# Redesigning a minibinder against a GNAT family N-acetyltransferase, mutation by mutation

The target is a GNAT family N-acetyltransferase, possibly one domain of it.

Target sequence: MDPRIVIHPPSPDDPHGGRRVHYDSAILGLARGESDLREFLRRAGFPGWEDADLEDPGLFRWEGGGPETWSE

Starting binder, the first baseline: SIFEEFDKKEAALDELAKTAPPEEVIKARIAANAEFAEKLKPLAKKKLEEKGLSKEAKEALEDFLAGGYFMTDRYRDIIREALQ

Here is the predicted structure of the unmutated complex.
Amino acid sequence: MDPRIVIHPPSPDDPHGGRRVHYDSAILGLARGESDLREFLRRAGFPGWEDADLEDPGLFRWEGGGPETWSE
Amino acid sequence: SIFEEFDKKEAALDELAKTAPPEEVIKARIAANAEFAEKLKPLAKKKLEEKGLSKEAKEALEDFLAGGYFMTDRYRDIIREALQ
């Protein structure tokens, strides 16, 4: 099964920075850091959101750069 | 208000989460947030036409309209205050 949470690369179309986060086809939000991403997971009700390994390729697909980069 | 309506919906989903499978709850929370976002969009657009908005309020409203519908609790509180 493909990872269902996708973190898109930063885009110049987002004037205040950040990365768009999707669950399947649904947008979850515009995250500016790991804490924002975890907050989106918490609010959506993902089990284990607090301790999830953000680099686990079975859970997350990072397009462009990993969790160390949140702006261009 | 749409914020009170959304808060009530989230409370109902908190109860559902006690017995329902996680994927069912995730889909329901996403759907509820999408419904709230659709109601908030016209209010956000109208508010952004005003002058004198704080940088925080302007940023939160702009990010929301750019697609940041699952706002952080901080941004949602900023937008709620701005719309009052």

The structures and outcomes below are all computed, not measured: the effect of each mutation was inferred from how a structure prediction model rated the interface.

## Step 1: Ala66 to Gly

Ala66 to Gly was predicted to leave binding about where it was, so the baseline did not change. Residue 66 sits near the end of the binder's third helix, where its backbone hydrogen-bonded to the target's Arg20. Glycine kept that bond, which is reasonable because the contact never depended on the side chain. Elsewhere, the binder's Glu10 picked up a salt bridge with the target's Arg43, with no visible benefit to the ranking.

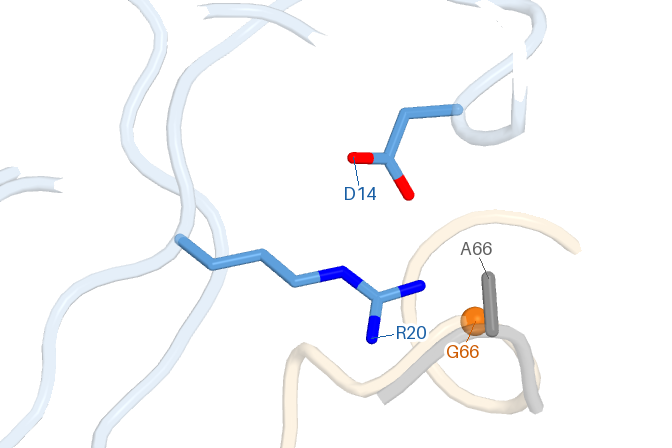
Close-up of Ala66 to Gly, with the old side chain in gray, the new one in orange and the target's Asp14 and Arg20 in blue. Here and below, any dashes link polar atoms that lie close in one sampled model; the text goes by what most predictions agree on, which may be fewer bonds.

## Step 2: Arg29 to Phe

Arg29 to Phe ranked level with the baseline, which stayed in place. Residue 29 is in the middle of the binder's second helix, and the arginine lay against the target's Ala44. Phenylalanine reached further, touching Arg43, Ala44 and Gly45, and the Glu10 salt bridge with Arg43 appeared again. The wider contact may have been offset by the cost of exposing a greasy ring in place of a charged, soluble side chain, but that is only an inference.

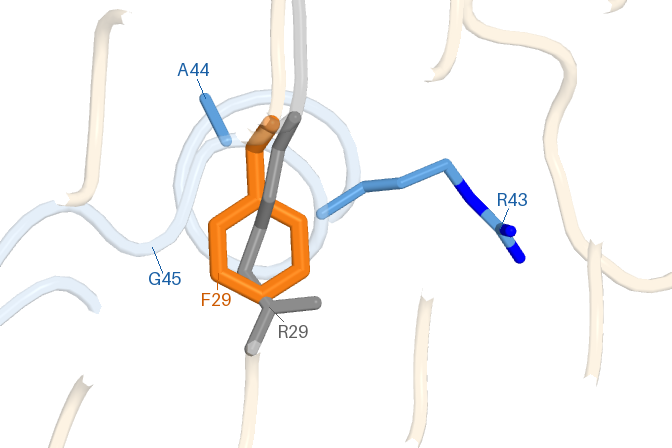
Close-up of Arg29 to Phe beside the target's Arg43, Ala44 and Gly45.

## Step 3: Glu23 to Gln

Glu23 to Gln made no real difference to predicted binding, and the baseline was kept. Glu23, near the start of helix 2, formed a salt bridge with the target's Arg4. Glutamine is similar in size but uncharged, so it could offer only hydrogen bonds, here to Arg4 and Tyr23. The backbone hydrogen bond from the binder's Met71 to Arg43 was also lost. One plausible reading is that the extra partner made up for the missing charge.

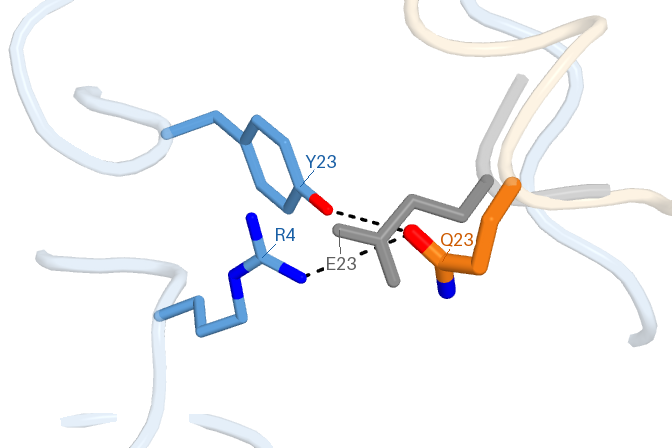
Close-up of Glu23 to Gln beside the target's Arg4 and Tyr23.

## Step 4: Tyr75 to Phe

Tyr75 to Phe was expected to bind about as well as the baseline, and it was not carried forward. Tyr75 lies in the binder's fourth helix and hydrogen-bonded to the target's Arg32. Phenylalanine lacks the hydroxyl group, and it made no steady contact with the target. Even so, the ranking held, which suggests that this hydrogen bond contributed little. Two contacts appeared elsewhere: Glu10 with Arg43, and the binder's Tyr69 against Leu30.

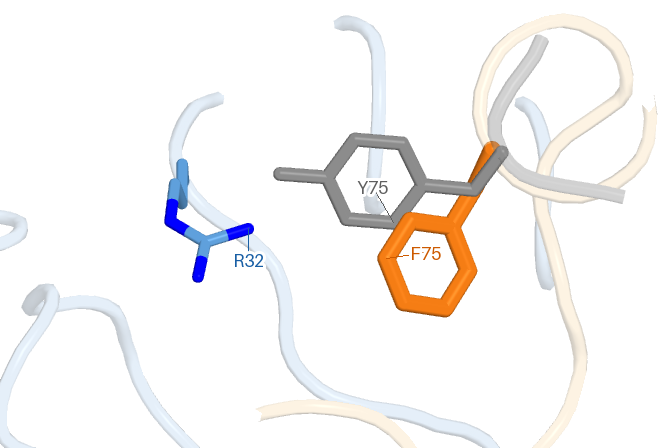
Close-up of Tyr75 to Phe beside the target's Arg32.

## Step 5: Gly67 to Asn

Gly67 to Asn ranked about the same, leaving the baseline as it was. Residue 67 is in the loop after helix 3, where glycine only skimmed the target's Arg20, Ile27 and Gly29. Asparagine settled against Arg20 but formed no hydrogen bond with it. A polar side chain that makes contact without a specific bond may simply have little to add.

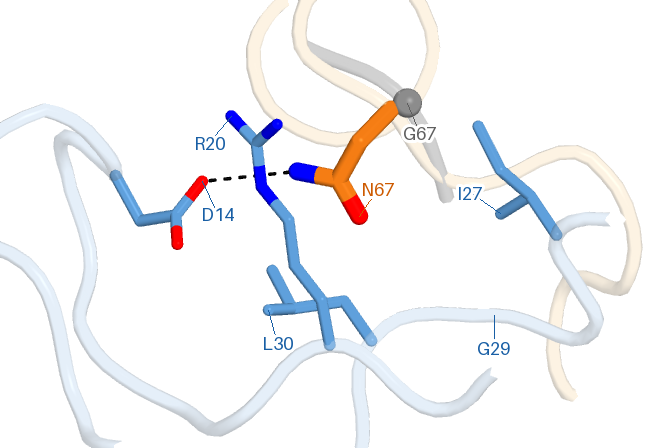
Close-up of Gly67 to Asn beside the target's Asp14, Arg20, Ile27, Gly29 and Leu30.

## Step 6: Glu62 to Gln

Glu62 to Gln brought no clear change in predicted binding, and the baseline stood. Glu62, on helix 3, hydrogen-bonded to the target's His16. Glutamine kept that bond and also rested against the histidine. Since both side chains are polar and nearly the same size, a similar result is unsurprising; the negative charge does not seem to have been essential here.

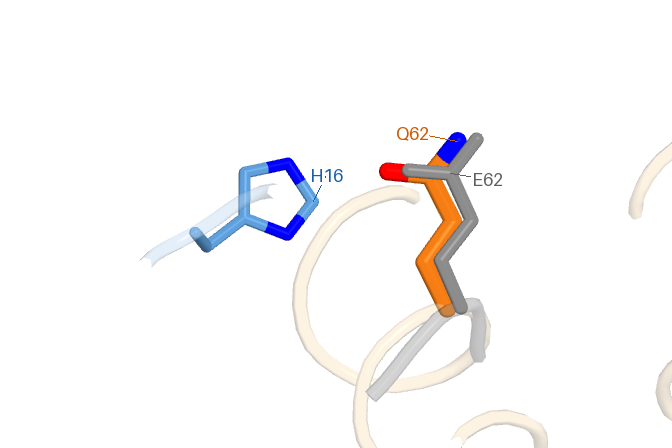
Close-up of Glu62 to Gln beside the target's His16.

## Step 7: Ile26 to Val

Ile26 to Val ranked on a par with the baseline, which was retained. Ile26 is on the face of helix 2 that meets the target, touching Tyr23, Gly45 and Phe46. Valine is one carbon shorter but has the same branched, apolar character, and it kept all three contacts. That likeness probably explains why the loss of a little bulk was tolerated.

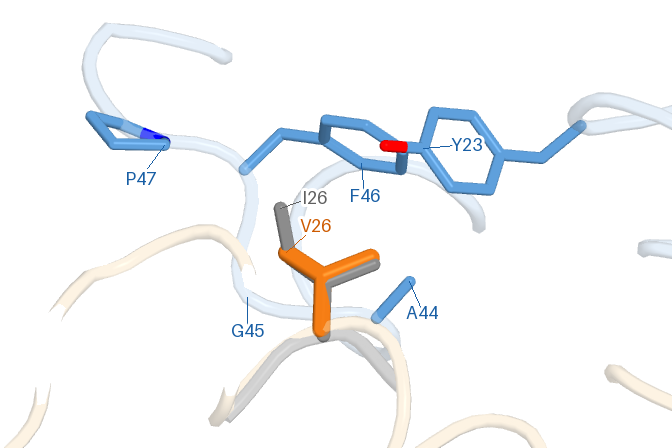
Close-up of Ile26 to Val beside the target's Tyr23, Ala44, Gly45, Phe46 and Pro47.

## Step 8: Pro22 to Ala, Glu62 to Lys and Asp63 to Glu

This trio was predicted to bind about as well as the baseline, and none of it was carried forward. At the start of helix 2, alanine still touched the target's Pro47, as Pro22 had. On helix 3, Lys62 lost the hydrogen bond to His16. Its neighbor Glu63 kept Asp63's salt bridge with Arg32 but gave up the contacts with His16 and Leu30. The surviving acid–arginine pair may have helped hold the ranking, though with three mutations together their separate effects cannot be told apart.

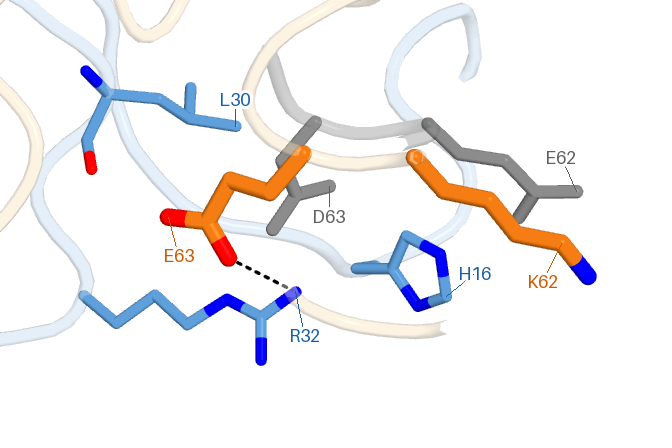
Close-up of Asp63 to Glu and Glu62 to Lys beside the target's His16, Leu30 and Arg32.

## Step 9: Arg29 to Ala, Ala66 to His and Phe70 to Met

The three mutations together ranked about the same, so the baseline remained. Ala29 still touched Ala44. His66 exchanged the backbone hydrogen bond to Arg20 for one from its side chain to the backbone of the target's Asp13. In the loop before helix 4, Met70 reproduced every contact of Phe70: the backbone pairing with Leu28, and the side chain against Leu28, Phe40, Arg43 and Ala44. Methionine is also large and apolar, which fits that result, although any single effect could be masked by the others.

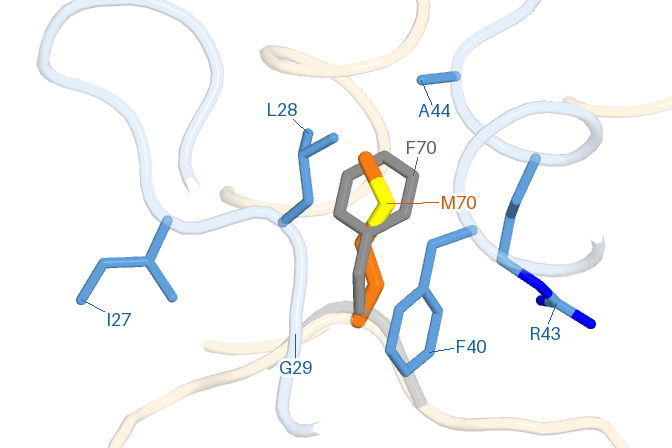
Close-up of Phe70 to Met beside the target's Ile27, Leu28, Gly29, Phe40, Arg43 and Ala44.

## Step 10: Glu59 to Asp

Glu59 to Asp left predicted binding essentially unchanged, and the baseline was kept. Glu59, on helix 3, leaned against the target's His16. The shorter aspartate stayed in contact and added a hydrogen bond to the same histidine. Keeping the acid's charge and polarity may have been enough to preserve the ranking, while the additional bond brought no detectable gain.

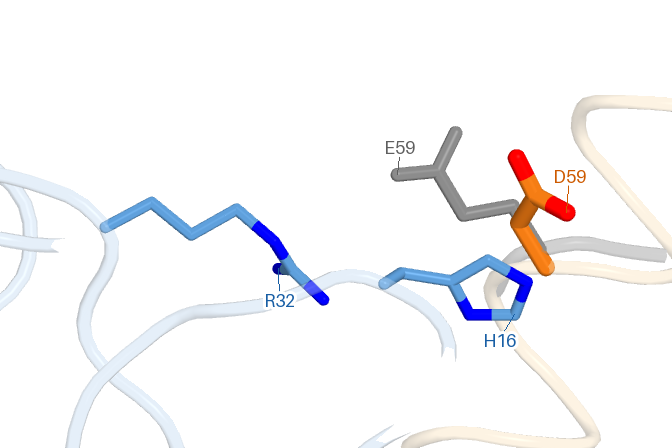
Close-up of Glu59 to Asp beside the target's His16 and Arg32.

## Step 11: Phe6 to Leu, Asn33 to Thr and Tyr69 to Pro

This combination was predicted to boost binding, and all three mutations entered the new baseline. Leu6, on helix 1, grazed Arg43 just as Phe6 had. Thr33, on helix 2, lost Asn33's hydrogen bond to Arg43, and Met71's backbone bond to the same arginine went too. In the loop, Pro69 touched both Ile27 and Leu28, where Tyr69 had touched only Ile27, and Glu59 came up against Arg32. An apolar, rigid proline suits that apolar pair, but no variant tested the three changes separately, so the credit stays shared.

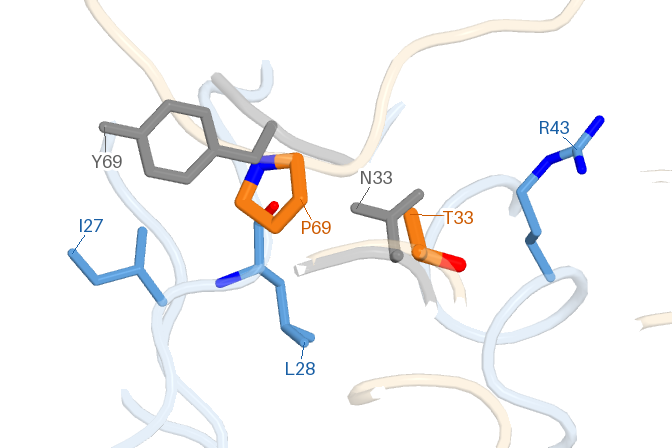
Close-up of Tyr69 to Pro and Asn33 to Thr beside the target's Ile27, Leu28 and Arg43.

## Step 12: Phe70 to Ala

Phe70 to Ala was predicted to diminish binding, so the step 11 design stayed as the baseline. The backbone pairing with Leu28 disappeared, and so did the side chain's contacts with Phe40, Arg43 and Ala44; only a touch on Leu28 was left. Met71 regained its backbone hydrogen bond to Arg43, which did not make up the difference. Alanine is probably too small to fill the space the aromatic ring had occupied.

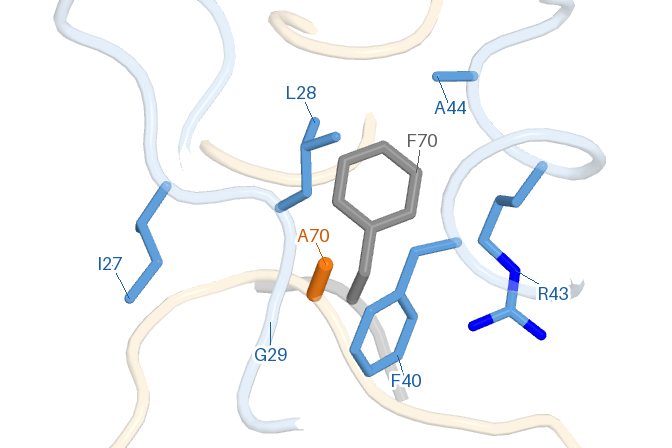
Close-up of Phe70 to Ala beside the target's Ile27, Leu28, Gly29, Phe40, Arg43 and Ala44.

## Step 13: Arg29 to Ala, Ala66 to Pro and Met71 to Trp

This set ranked worse, and the baseline did not move. Trp71 gained plenty: contacts with Leu28, Phe40, Arg43 and Ala44, plus a backbone hydrogen bond to Arg43, where Met71 had only brushed the target. Ala29 still touched Ala44. Pro66, however, lost the backbone hydrogen bond to Arg20 and the contact with Pro15, while Glu59 lost its hold on Arg32 and Ile26 its contact with Gly45. Proline fits poorly inside helices, which makes position 66 a suspect, but the combination does not prove it.

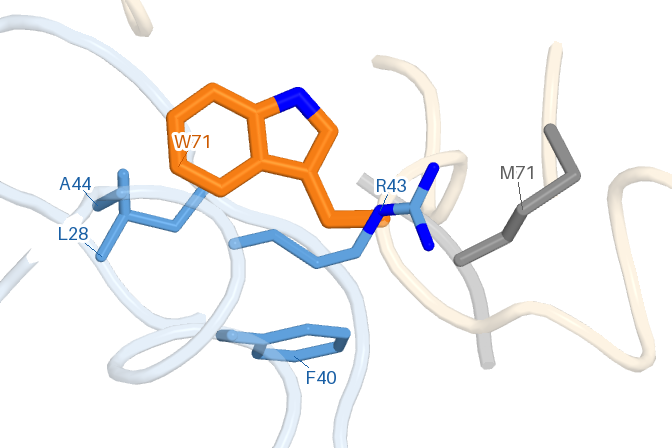
Close-up of Met71 to Trp beside the target's Leu28, Phe40, Arg43 and Ala44.

## Step 14: Ile26 to Leu

Ile26 to Leu was predicted to weaken binding, and the baseline was kept. Leucine has the same number of atoms as isoleucine but branches one carbon further out. It still met Tyr23 and Phe46 but lost Gly45. Valine, which shares isoleucine's branching, had kept all three contacts in step 7 without a drop in rank, so side-chain shape may matter more here than bulk.

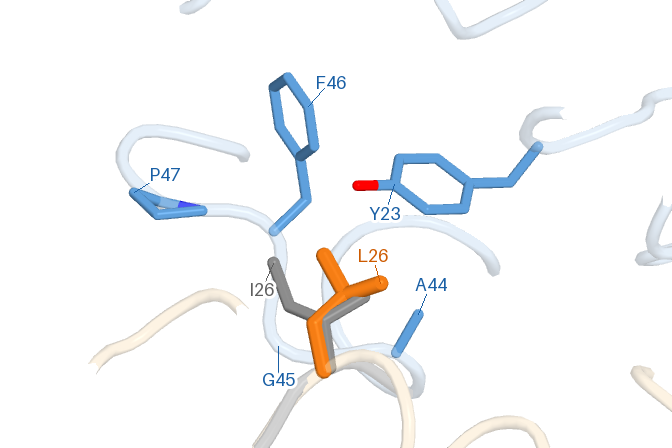
Close-up of Ile26 to Leu beside the target's Tyr23, Ala44, Gly45, Phe46 and Pro47.

## Step 15: Glu10 to Asp, Ile30 to Arg and Pro69 to Lys

Together these mutations ranked worse, and none was adopted. Asp10 kept Glu10's salt bridge with Arg43. On helix 2, Arg30 gave up Ile30's contacts with Tyr23 and Leu28 and lay against Ala26 instead. Lys69 lost Ile27 and Leu28, paired with Asp14, touched Leu30 and sat near the like-charged Arg20. The whole binder also shifted on the target. Putting two positive charges where apolar side chains had been is a likely cause, though the share of each is unknown.

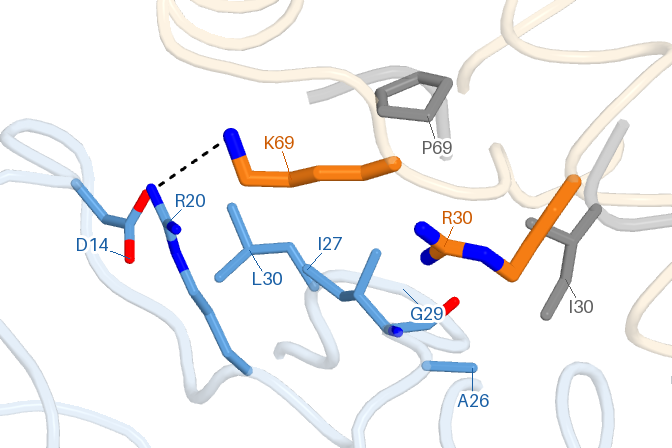
Close-up of Ile30 to Arg and Pro69 to Lys, with the old binder laid onto the new pose, beside the target's Asp14, Arg20, Ala26, Ile27, Gly29 and Leu30.

## Step 16: Tyr75 to Ile

Tyr75 to Ile ranked better and joined the baseline. The hydrogen bond to Arg32 was lost, Ile75 made no steady contact of its own, and Glu59 let go of Arg32 as well. The contacts therefore do not explain the gain. Phenylalanine had also lost the hydrogen bond in step 4 without any change in rank, so its removal alone is not a sufficient reason.

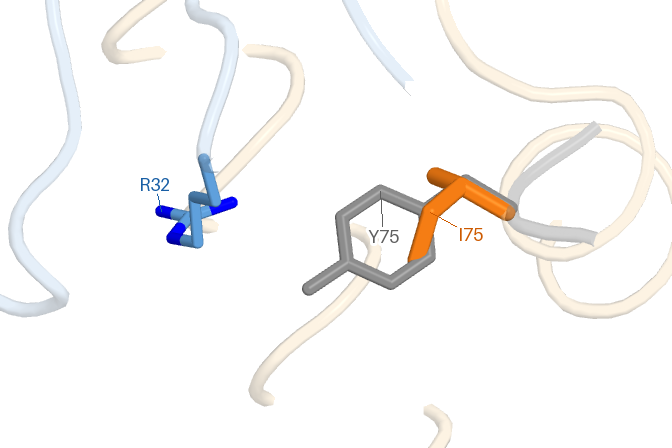
Close-up of Tyr75 to Ile beside the target's Arg32.

## Step 17: Glu35 to Lys

Glu35 to Lys made no appreciable difference to the ranking, and the baseline carried on unchanged. Residue 35 is on helix 2 but away from the target, and neither side chain made a steady contact. Reversing a charge there probably had nothing nearby to act on.

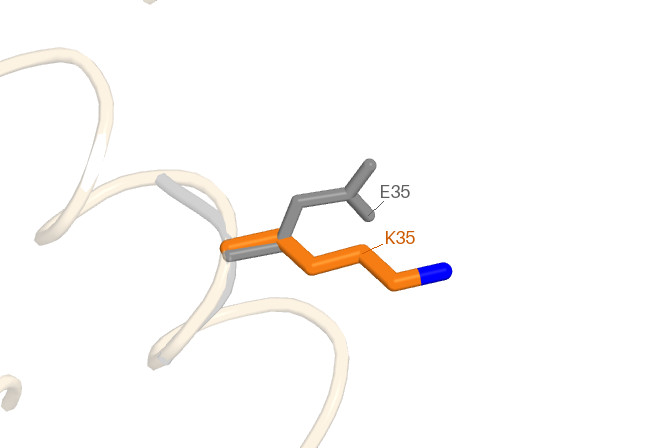
Close-up of Glu35 to Lys, where no target residue is close enough to be drawn.

## Step 18: Arg76 to Tyr

Arg76 to Tyr was predicted to improve binding and became part of the baseline. Arg76, on helix 4, had sat close to the target's Arg43, two positive charges facing each other. Tyrosine made no steady contact, and Glu59, Glu62 and Asp63 all lost their contacts with His16. Relief from the repulsion is the most plausible reason for the gain.

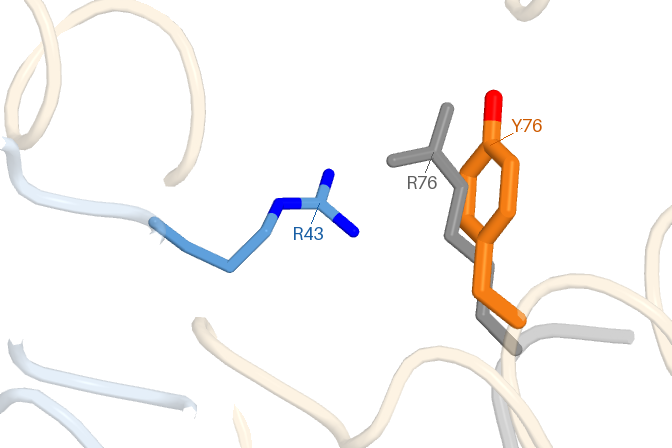
Close-up of Arg76 to Tyr beside the target's Arg43.

## Step 19: Arg29 to Pro

Arg29 to Pro ranked far worse, so the step 18 design remained the baseline. Pro29 still touched Ala44, and Asp63 even regained His16, while Ile26 lost Gly45. The local contacts hardly account for so large a drop. Proline tends to break or bend a helix, and here it fell in the middle of helix 2, which carries much of the interface. Phenylalanine had been tolerated at the same position.

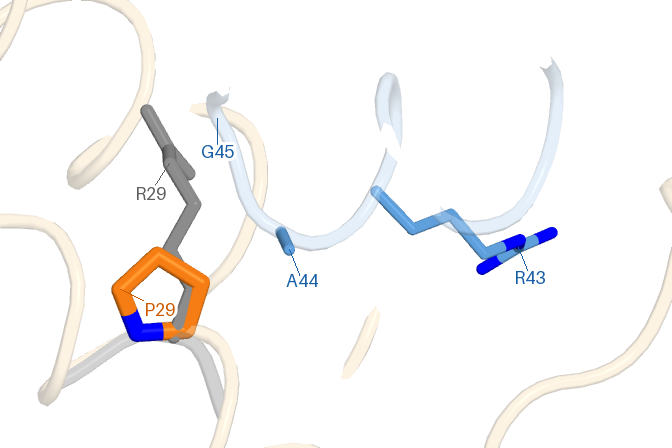
Close-up of Arg29 to Pro beside the target's Arg43, Ala44 and Gly45.

## The best design

The best design was the one from step 18, carrying Phe6 to Leu, Asn33 to Thr, Tyr69 to Pro, Tyr75 to Ile and Arg76 to Tyr. It ranked far better than the starting binder, and its modelled interface was a confident one.

Final binder: SIFEELDKKEAALDELAKTAPPEEVIKARIAATAEFAEKLKPLAKKKLEEKGLSKEAKEALEDFLAGGPFMTDRIYDIIREALQ

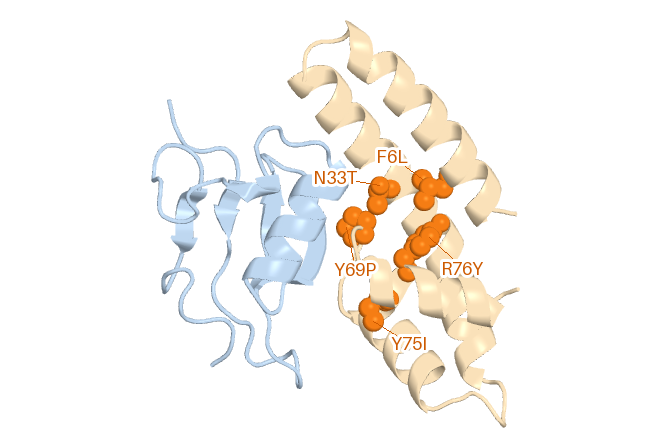
The whole final complex, with the target in pale blue, the binder in pale orange and the side chains that differ from the start as orange spheres.

## What this target wants from a binder

The predictions favor an apolar core with charged pairs around it. Position 70 is the clearest case: a large apolar side chain belongs there, against Leu28, Phe40, Arg43 and Ala44. Alanine ranked worse, while methionine held its rank, though only as part of a set. Position 26 favors a branched side chain such as isoleucine or valine over leucine. Positions 30 and 69 face apolar residues, and the computed results argue against placing positive charges at both, though they were only tested together.

Around that core, acids suit the target's arginines: Glu23 with Arg4, Asp63 with Arg32, Glu10 and Asp73 with Arg43 and Arg42 respectively. No single pair looks decisive. Glutamine did as well at 23, and Asp73 was never varied. Near Arg43, the predictions favor avoiding another positive charge, as position 76 suggests. The contacts with His16 seem dispensable, since the best design ranked higher without them.

Helix 2 needs to stay intact. Position 29 accepted phenylalanine, and alanine within one set, but proline there was heavily penalized. Proline at 66 is also best avoided, with less certainty because it was tested in company. Finally, more contacts did not reliably mean a better rank: Ile75 and Tyr76 both improved the prediction without steadily touching the target.